The target is a group-specific protein from Bacillales, and the sequence used here may be only one domain of it. Its binding site combines a helical face, the neighbouring loops and the C-terminal tail. The binder, an 86-residue miniprotein, lay across this surface with its second and third helices.

Target sequence: MILLFSFPIIEANAQPKKCPVLSELKKTSIKDRKEVIEALNTLIPKTYGTGIDDFPDMYTKWNVVTAKPFPKTIGNKEEKNYFGMAKTFCGKEIAEKSWLVRLDFPKAPGADLAQGQIFLAKSKEKGWFVWFRYH

Starting binder: SGLTKEEQLEEFRERVLALLAEIEPLAAGLPPGYAEAVRQYQFEFDPLHNAMANNPEITDEELQSFMDFFEQELENFRAFVRAAAQ

Predicted complex (target, then binder):
Amino acid sequence: MILLFSFPIIEANAQPKKCPVLSELKKTSIKDRKEVIEALNTLIPKTYGTGIDDFPDMYTKWNVVTAKPFPKTIGNKEEKNYFGMAKTFCGKEIAEKSWLVRLDFPKAPGADLAQGQIFLAKSKEKGWFVWFRYH
Amino acid sequence: SGLTKEEQLEEFRERVLALLAEIEPLAAGLPPGYAEAVRQYQFEFDPLHNAMANNPEITDEELQSFMDFFEQELENFRAFVRAAAQ
């Protein structure tokens, strides 16, 4: 069972189907990368946690493969597709204020199972949050 | 292609569901991470399909690229699950 983008909603199987509110987002840049990496210590367990043990064993360790703002990810075929997902799901303006974080999960079996992509943005009030998970 | 966007997306849904139906029973006989990955694909598919269906700005090239990308990843997952289930 997959929990919601950044935090589980009580309804079963529910994933919020709403986009970030543009006016609530802060501008960010690559200079914020250290802050993003630090936020992942909270955000990844919230995003990948599924239940009784709070965090499935295969997601308890991760490596950050990519952590950068979306506009600077153009040029890699896979990252271009992730930017396309962000635009399709929440529009260009939200996508351009967001970050792509790509993860490797060394405890997960196989390369396709060992990857995660999450889209982050920074709220003026609440700080960094995940609004979309693809793996 | 000769197909409308709606027809292309419906055919895409049919192919994805067929792939998942093939994978699911194989994954059930493997360690729990495999079944979790199947559930993740199932969970991700409907919102992404709906987002494409409801996006009047999506170009034909973007639509085809996205469908190809998702389907290729799922086909790779099928190959991986089959190998693990041998």
């Amino acid at each position: 069972m997959i929990l919601l983008f950044s935090f589980p909603i009580i309804e079963a199987n529910a994933q919020p189907k709403k986009c970030p509110v543009l006016s609530e987002l802060k501008k960010t840049s690559i200079k914020d990368r250290k802050e993003v990496i630090e936020a992942l210590n909270t955000l990844i367990p919230k995003t990948y946690g599924t239940g009784i043990d709070d965090f499935p064993d295969m997601y308890t360790k991760w490596n950050v493969v990519t952590a950068k703002p979306f506009p600077k990810t153009i040029g890699n075929k896979e990252e271009k597709n992730y930017f396309g997902m962000a635009k399709t799901f929440c529009g260009k303006e939200i996508a351009e204020k967001s970050w792509l974080v790509r993860l490797d999960f060394p405890k997960a079996p196989g390369a396709d199972l060992a990857q995660g992509q999450i889209f982050l943005a920074k709220s003026k009030e609440k700080g960094w949050f995940v609004w979309f998970r693809y793996h | 292609s000769g197909l409308t966007k709606e027809e292309q997306l419906e055919e895409f849904r049919e192919r994805v569901l067929a792939l998942l139906a093939e994978i699911e029973p194989l994954a059930a006989g493997l360690p729990p991470g495999y079944a979790e990955a199947v559930r993740q694909y199932q969970f991700e598919f409907d919102p992404l399909h709906n987002a494409m269906a409801n996006n009047p700005e999506i170009t034909d090239e973007e639509l085809q690229s996205f469908m190809d990308f998702f389907e290729q990843e799922l086909e790779n997952f099928r190959a991986f699950v089959r190998a693990a289930a041998q």

All structures and binding effects below were computed rather than measured, so however plausible, they remain predictions.

At the start, binder helix 2 ran from the target's P109 and L113 loop, past terminal Y134 and H135, to F89. Helix 3 covered the target helix around M85 and also reached Y134. Each step mutated the template, meaning the best binder so far.

## Step 1: E36K/L48P/F69M

Binder E36 rested on target M58, L48 had no steady partner, and F69 lay against target N81, Y82, M85 and Y134. Introduced into the binder, E36K/L48P/F69M compromised the predicted affinity and was dropped. The complex could not be modelled reliably. A proline inside helix 2 is the obvious suspect, since it breaks backbone hydrogen bonding, but it was not tested alone.

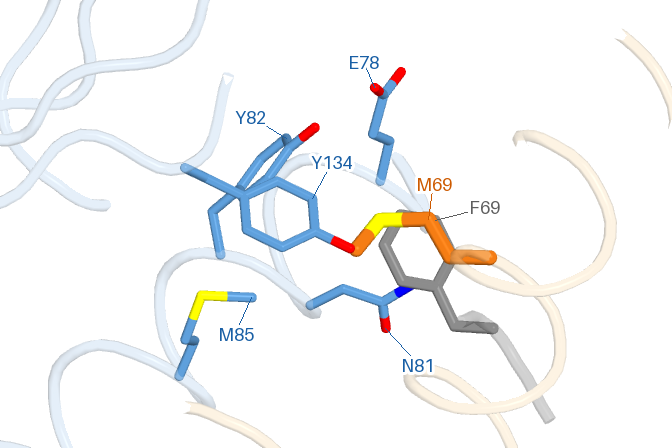
F69M, with the old side chain gray, the new one orange, and target E78, N81, Y82, M85 and Y134 blue. In every panel, a dashed line is a polar contact in that particular model; a bond that most other predictions lack is treated as absent in the text.

## Step 2: Y34F

Binder Y34 leaned on target P109. Adding Y34F was predicted to make binding no different, and the template stayed. The pose shifted, with F34 touching target P109 and L113 and binder F80 reaching target A111. The hydroxyl appeared dispensable.

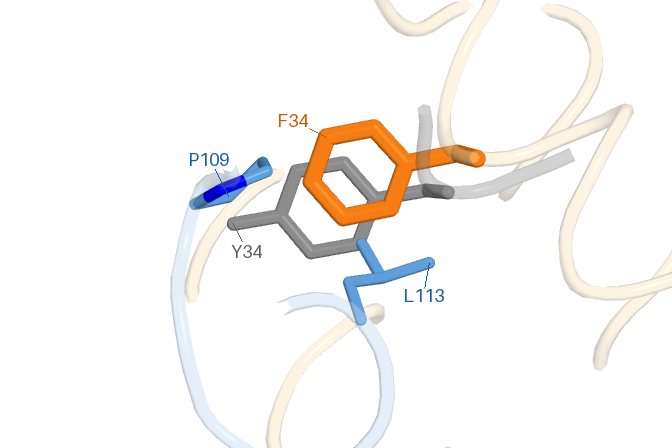
Y34F beside target P109 and L113.

## Step 3: R39K/L48R/M52L

Binder R39 and L48 made no consistent contact, and M52 only grazed target T88. The R39K/L48R/M52L variant's computed affinity was lower than the template's, so it was set aside. No dependable pose emerged. Arginine at 48 may have put a charge near the target's aromatic side chains, though any of the mutations could be responsible.

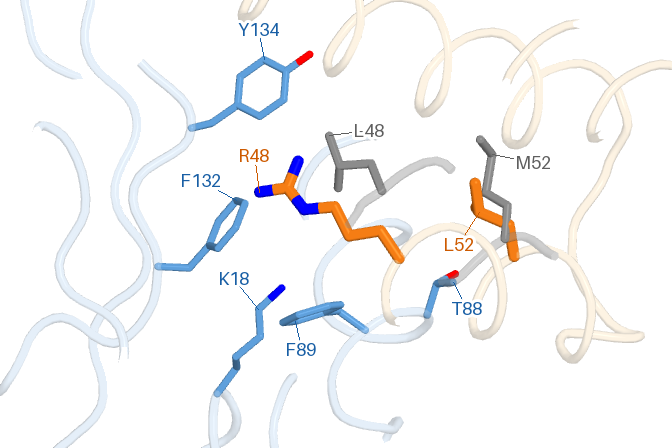
L48R and M52L with target K18, T88, F89, F132 and Y134.

## Step 4: E44V/N55H

Binder E44 lay against target Y134 and H135, hydrogen-bonding to the latter's backbone and side chain, while loop residue N55 brushed target T88. E44V/N55H gave what was predicted to be a poorer binder, and was not kept. Its placement on the target was uncertain. Valine is short, branched and a poor helix former, so it may have given up the polar contacts without offering much packing in return.

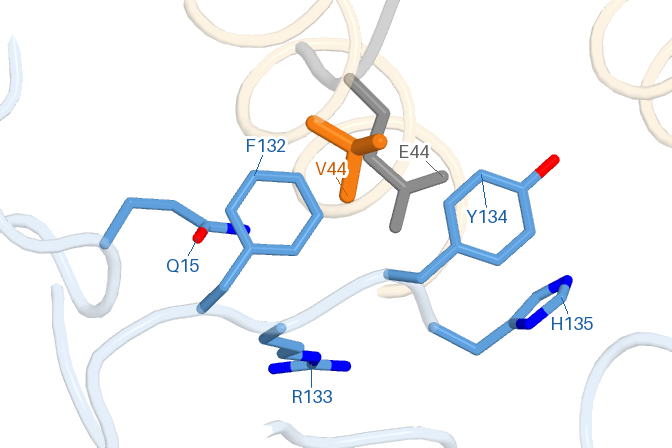
E44V among target Q15, F132, R133, Y134 and H135.

## Step 5: F77L

Binder F77, in helix 3, scarcely reached target D112. Once introduced, F77L improved the modelled affinity, and this variant became the template. L77 settled against target L113, the pose shifted, and binder Y41 gained a hydrogen bond to target H135. The smaller side chain probably let the helices seat better against the loop.

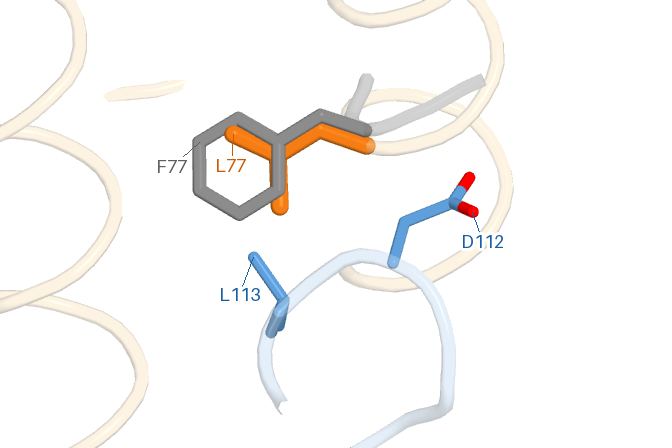
F77L next to target D112 and L113.

## Step 6: Y41L/F70L

Binder Y41 touched and hydrogen-bonded to target H135, and F70 contacted target Y134. Adding Y41L/F70L weakened predicted binding, leaving the template unchanged. Both leucines kept those neighbours, and binder L48 reached Y134, but the hydrogen bond was gone. Its loss, or the loss of aromatic surface against the tail, could explain the result.

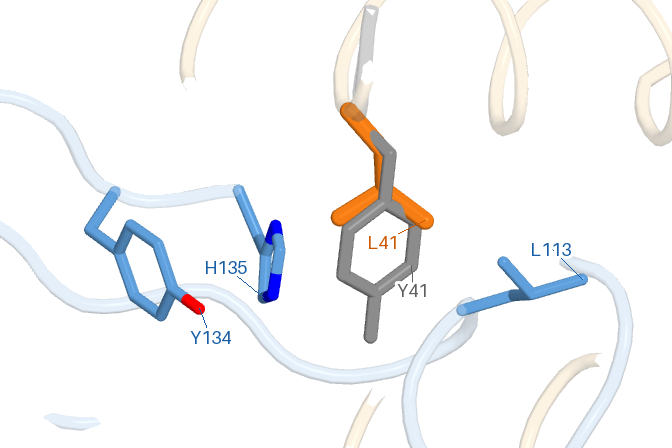
Y41L with target L113, Y134 and H135.

## Step 7: F43Y/F66L/E73N

In this template, binder F43 had no stable partner, F66 covered target G84, M85 and T88, and E73 hydrogen-bonded to target Y134 and H135. The F43Y/F66L/E73N variant's predicted affinity was far higher than the template's, and all three mutations were carried forward.

Y43 met target N13, L66 covered the same patch as before, and N73 kept only the bond to Y134, which binder F69 no longer touched. These contacts hardly explain so large a gain. Leucine may have fitted the target helix better, and a neutral residue at 73 may have been cheaper to bury.

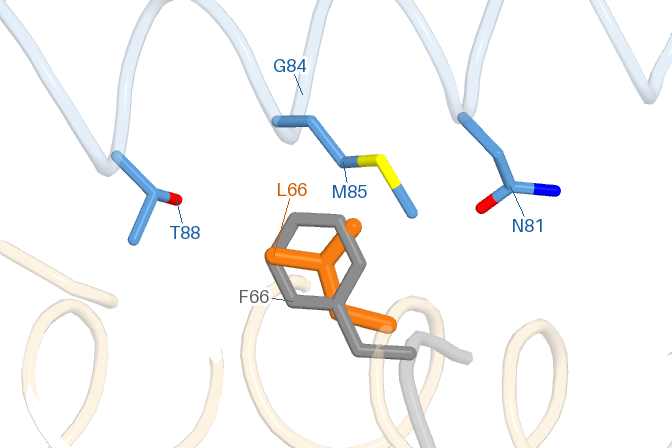
F66L against target N81, G84, M85 and T88.

## Step 8: Y43R/E44F/F69M

Binder Y43 touched target N13, E44 held the target's tail, and F69 spanned target E78, N81, Y82 and M85. With Y43R/E44F/F69M, the binder was modelled as on par with the template, which was retained. R43 found no lasting partner and M69 kept only N81 and Y82, while F44 nestled among target A14, M85, F89, F132 and Y134. That hydrophobic burial may have offset the lost contacts and hydrogen bonds.

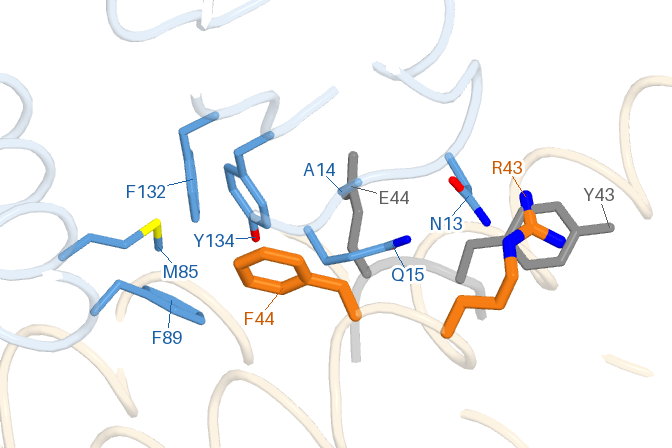
E44F and Y43R with target residues including N13, A14, M85, F89, F132 and Y134.

## Step 9: Q40R/F80L

Binder Q40 rested on target H135, and F80 on target G110 and L113. Introducing Q40R/F80L conserved the predicted affinity, so the template stood. R40 still touched H135 but sat near the like charge of target R133. L80 contacted target A111 instead, and binder Y43 left target N13. Either both mutations mattered little or their effects cancelled.

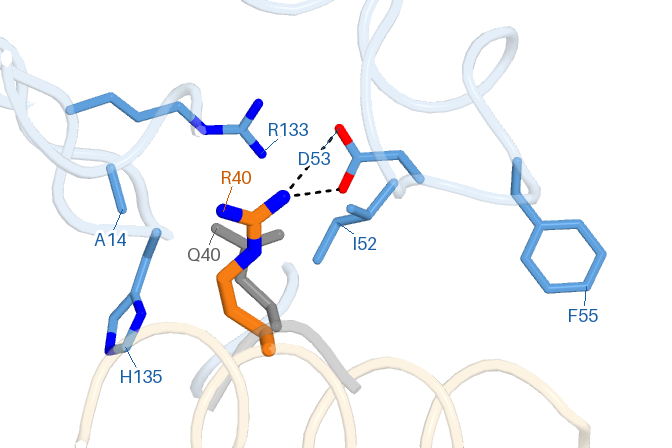
Q40R amid target A14, I52, D53, F55, R133 and H135.

## Step 10: L48V/I58F

Binder L48 now lay against target F89, and loop residue I58 skimmed target T88. Adding L48V/I58F made computed binding far weaker, and the pair was discarded. There was no trustworthy pose to interpret. Every variant replacing L48 had fared worse, suggesting that it supports the fold or the interface, though it never changed alone.

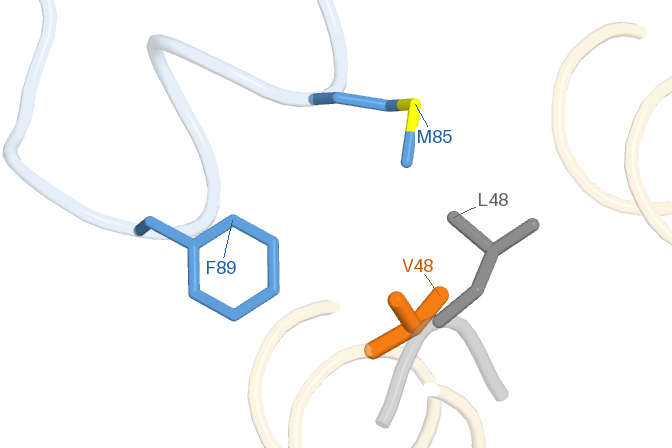
L48V near target M85 and F89.

## Step 11: A37G/Q40R

Binder A37 contacted target L113, and Q40 target H135. The A37G/Q40R variant's modelled affinity was higher than that of the template, which it replaced. G37 hardly reached L113, while R40, still near target R133, added contact with target I52 and a salt bridge to D53. Binder E36 also engaged the target's D53 to F55 loop. Since Q40R had brought no gain alongside F80L, glycine may have helped helix 2 settle toward this acidic loop.

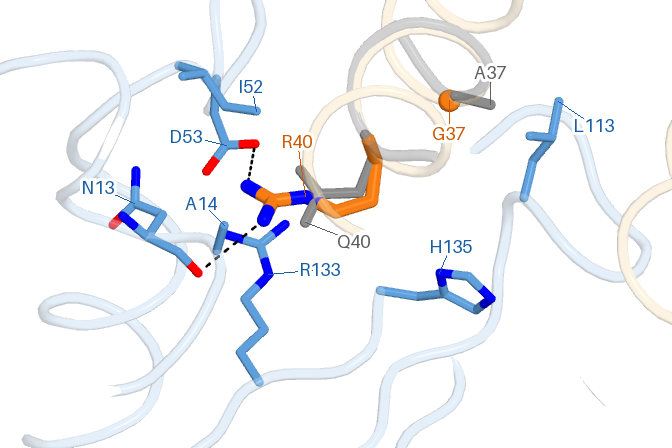
Q40R and A37G with target residues including I52, D53, L113, R133 and H135.

## Step 12: E44D/E62D

Binder E44 hydrogen-bonded to target H135, and E62 formed a salt bridge with target K87. E44D/E62D yielded a binder expected to match the template, and was not adopted. Both shorter acids kept those interactions, and D44 added a hydrogen bond to target Q15. Elsewhere, binder R40 lost target I52 and D53, so gains and losses perhaps balanced.

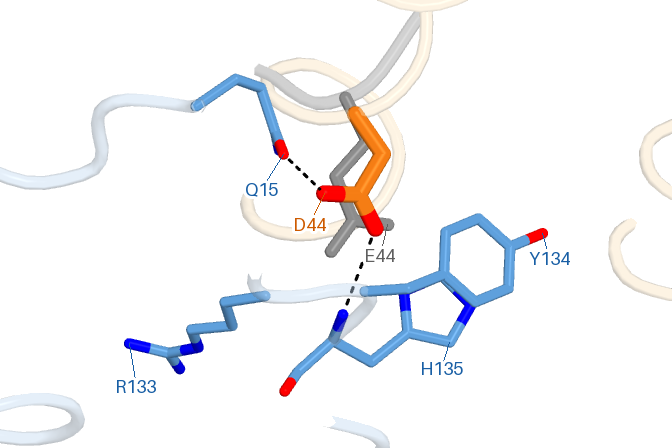
E44D beside target Q15, R133, Y134 and H135.

## Step 13: G33V/P47Q

Binder G33 made only glancing contact with target M58 and P109, and P47 sat on target F89. Introduced together, G33V/P47Q improved the predicted affinity and entered the template. V33 fitted among target F55, M58 and P109, while Q47 touched target P16 and F89. Binder Y41 and N55 gained hydrogen bonds to the target backbone at D112 and T88, respectively. Filling a hydrophobic gap and removing a mid-helix proline are both plausible causes.

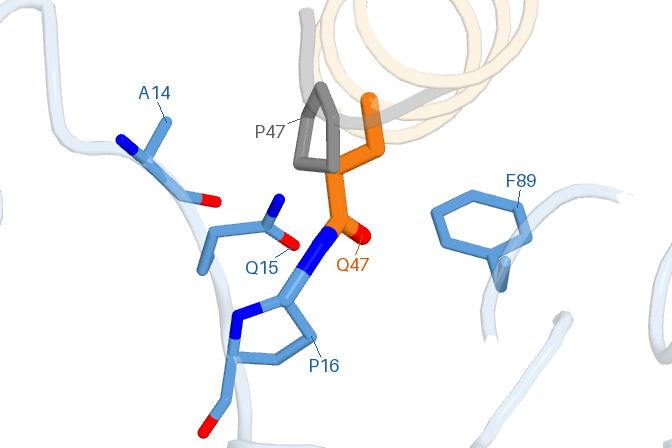
P47Q with target A14, Q15, P16 and F89.

## Step 14: P32A/Y34F

Binder P32 touched target F55, and Y34 lay on target P109 and L113. Adding P32A/Y34F left predicted binding about the same, and the template was kept. A32 lost the contact, whereas F34 retained both partners. Neither the proline ring nor the hydroxyl seemed essential.

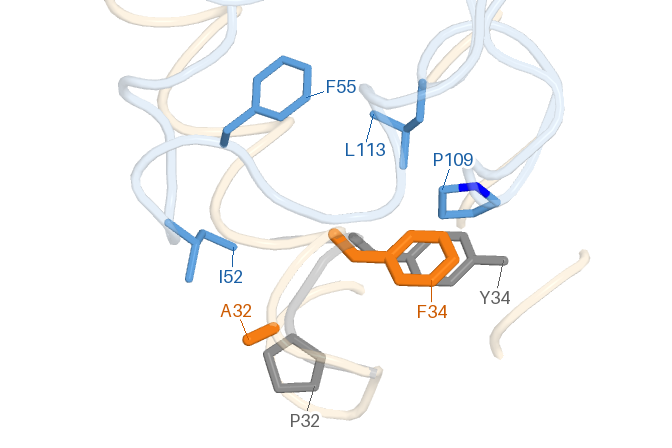
Y34F and P32A with target I52, F55, P109 and L113.

## Step 15: L66F

Binder L66 sat against target N81, G84, M85 and T88. The L66F variant's computed affinity was lower than the template's, so leucine stayed. F66 lacked the N81 contact, and binder F69 lost target E78. This reversal isolated position 66, suggesting that the ring was too bulky for the target helix and that leucine had contributed in step 7.

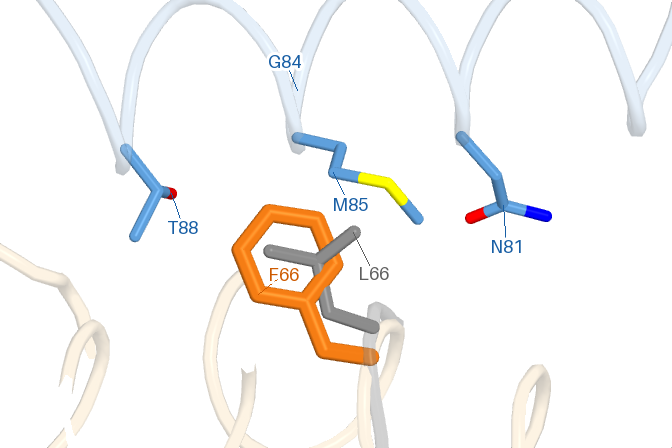
L66F against target N81, G84, M85 and T88.

## Step 16: E44Q/A51L

Binder E44 held target Y134 and H135, and A51 faced target F89. E44Q/A51L made for a far poorer binder by prediction, and was rejected. Q44 still hydrogen-bonded to the tail, though its backbone partner was now Y134 rather than H135. L51 touched target P16 and F89, while binder Q47 lost F89 and L66 lost target G84. Since uncharged phenylalanine had been tolerated at 44, crowding by L51 seems the likelier cause, but the mutations were not separated.

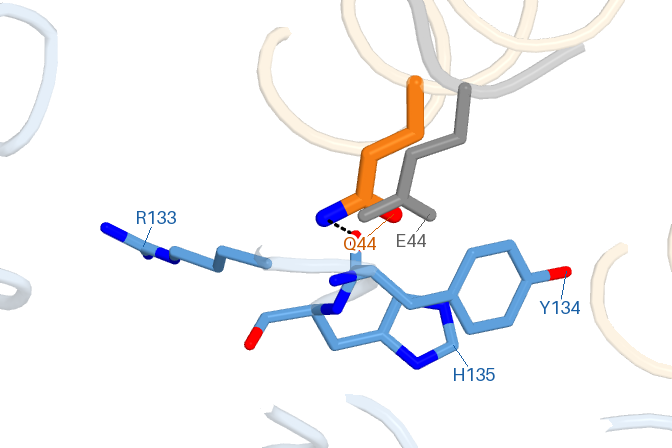
E44Q beside target R133, Y134 and H135.

## The resulting design

The best design came from step 13 and carried G33V/A37G/Q40R/F43Y/P47Q/F66L/E73N/F77L. It was predicted to bind far better than the start, with a confidently modelled interface.

Final binder: SGLTKEEQLEEFRERVLALLAEIEPLAAGLPPVYAEGVRRYQYEFDQLHNAMANNPEITDEELQSLMDFFEQNLENLRAFVRAAAQ

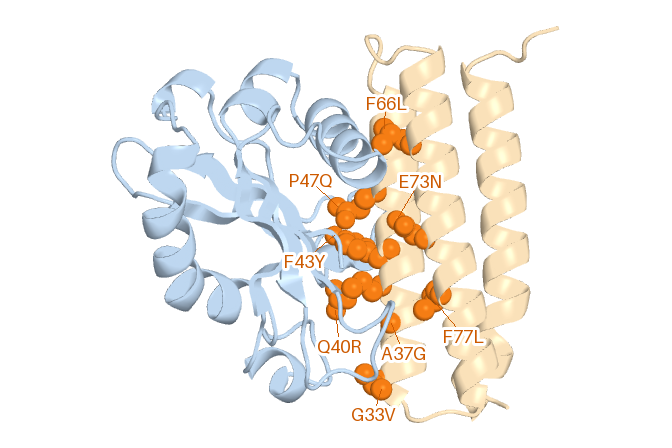
The final complex, with the target pale blue, the binder pale orange, and side chains differing from the start as orange spheres.

## What this target wants

At the centre of the site, the predictions favor surrounding target Y134 and H135 with aromatics at binder 41 and 70 and hydrogen-bonding groups at 41, 44 and 73. Position 44 also accepted aspartate or phenylalanine alongside other mutations.

On either side, they favor moderately sized hydrophobic residues. The clearest cases, each tested alone, were leucine at binder 66 against the target's M85 helix and leucine at 77 against target L113. With support only from paired mutations, they also favor binder V33 with Q47, and G37 with an R40 able to reach target D53.

They argue against phenylalanine at binder 66 or 77. Less certainly, because these mutations came in combinations, they disfavor replacing L48, putting valine at 44, exchanging both Y41 and F70 for leucine, and enlarging A51 opposite target F89.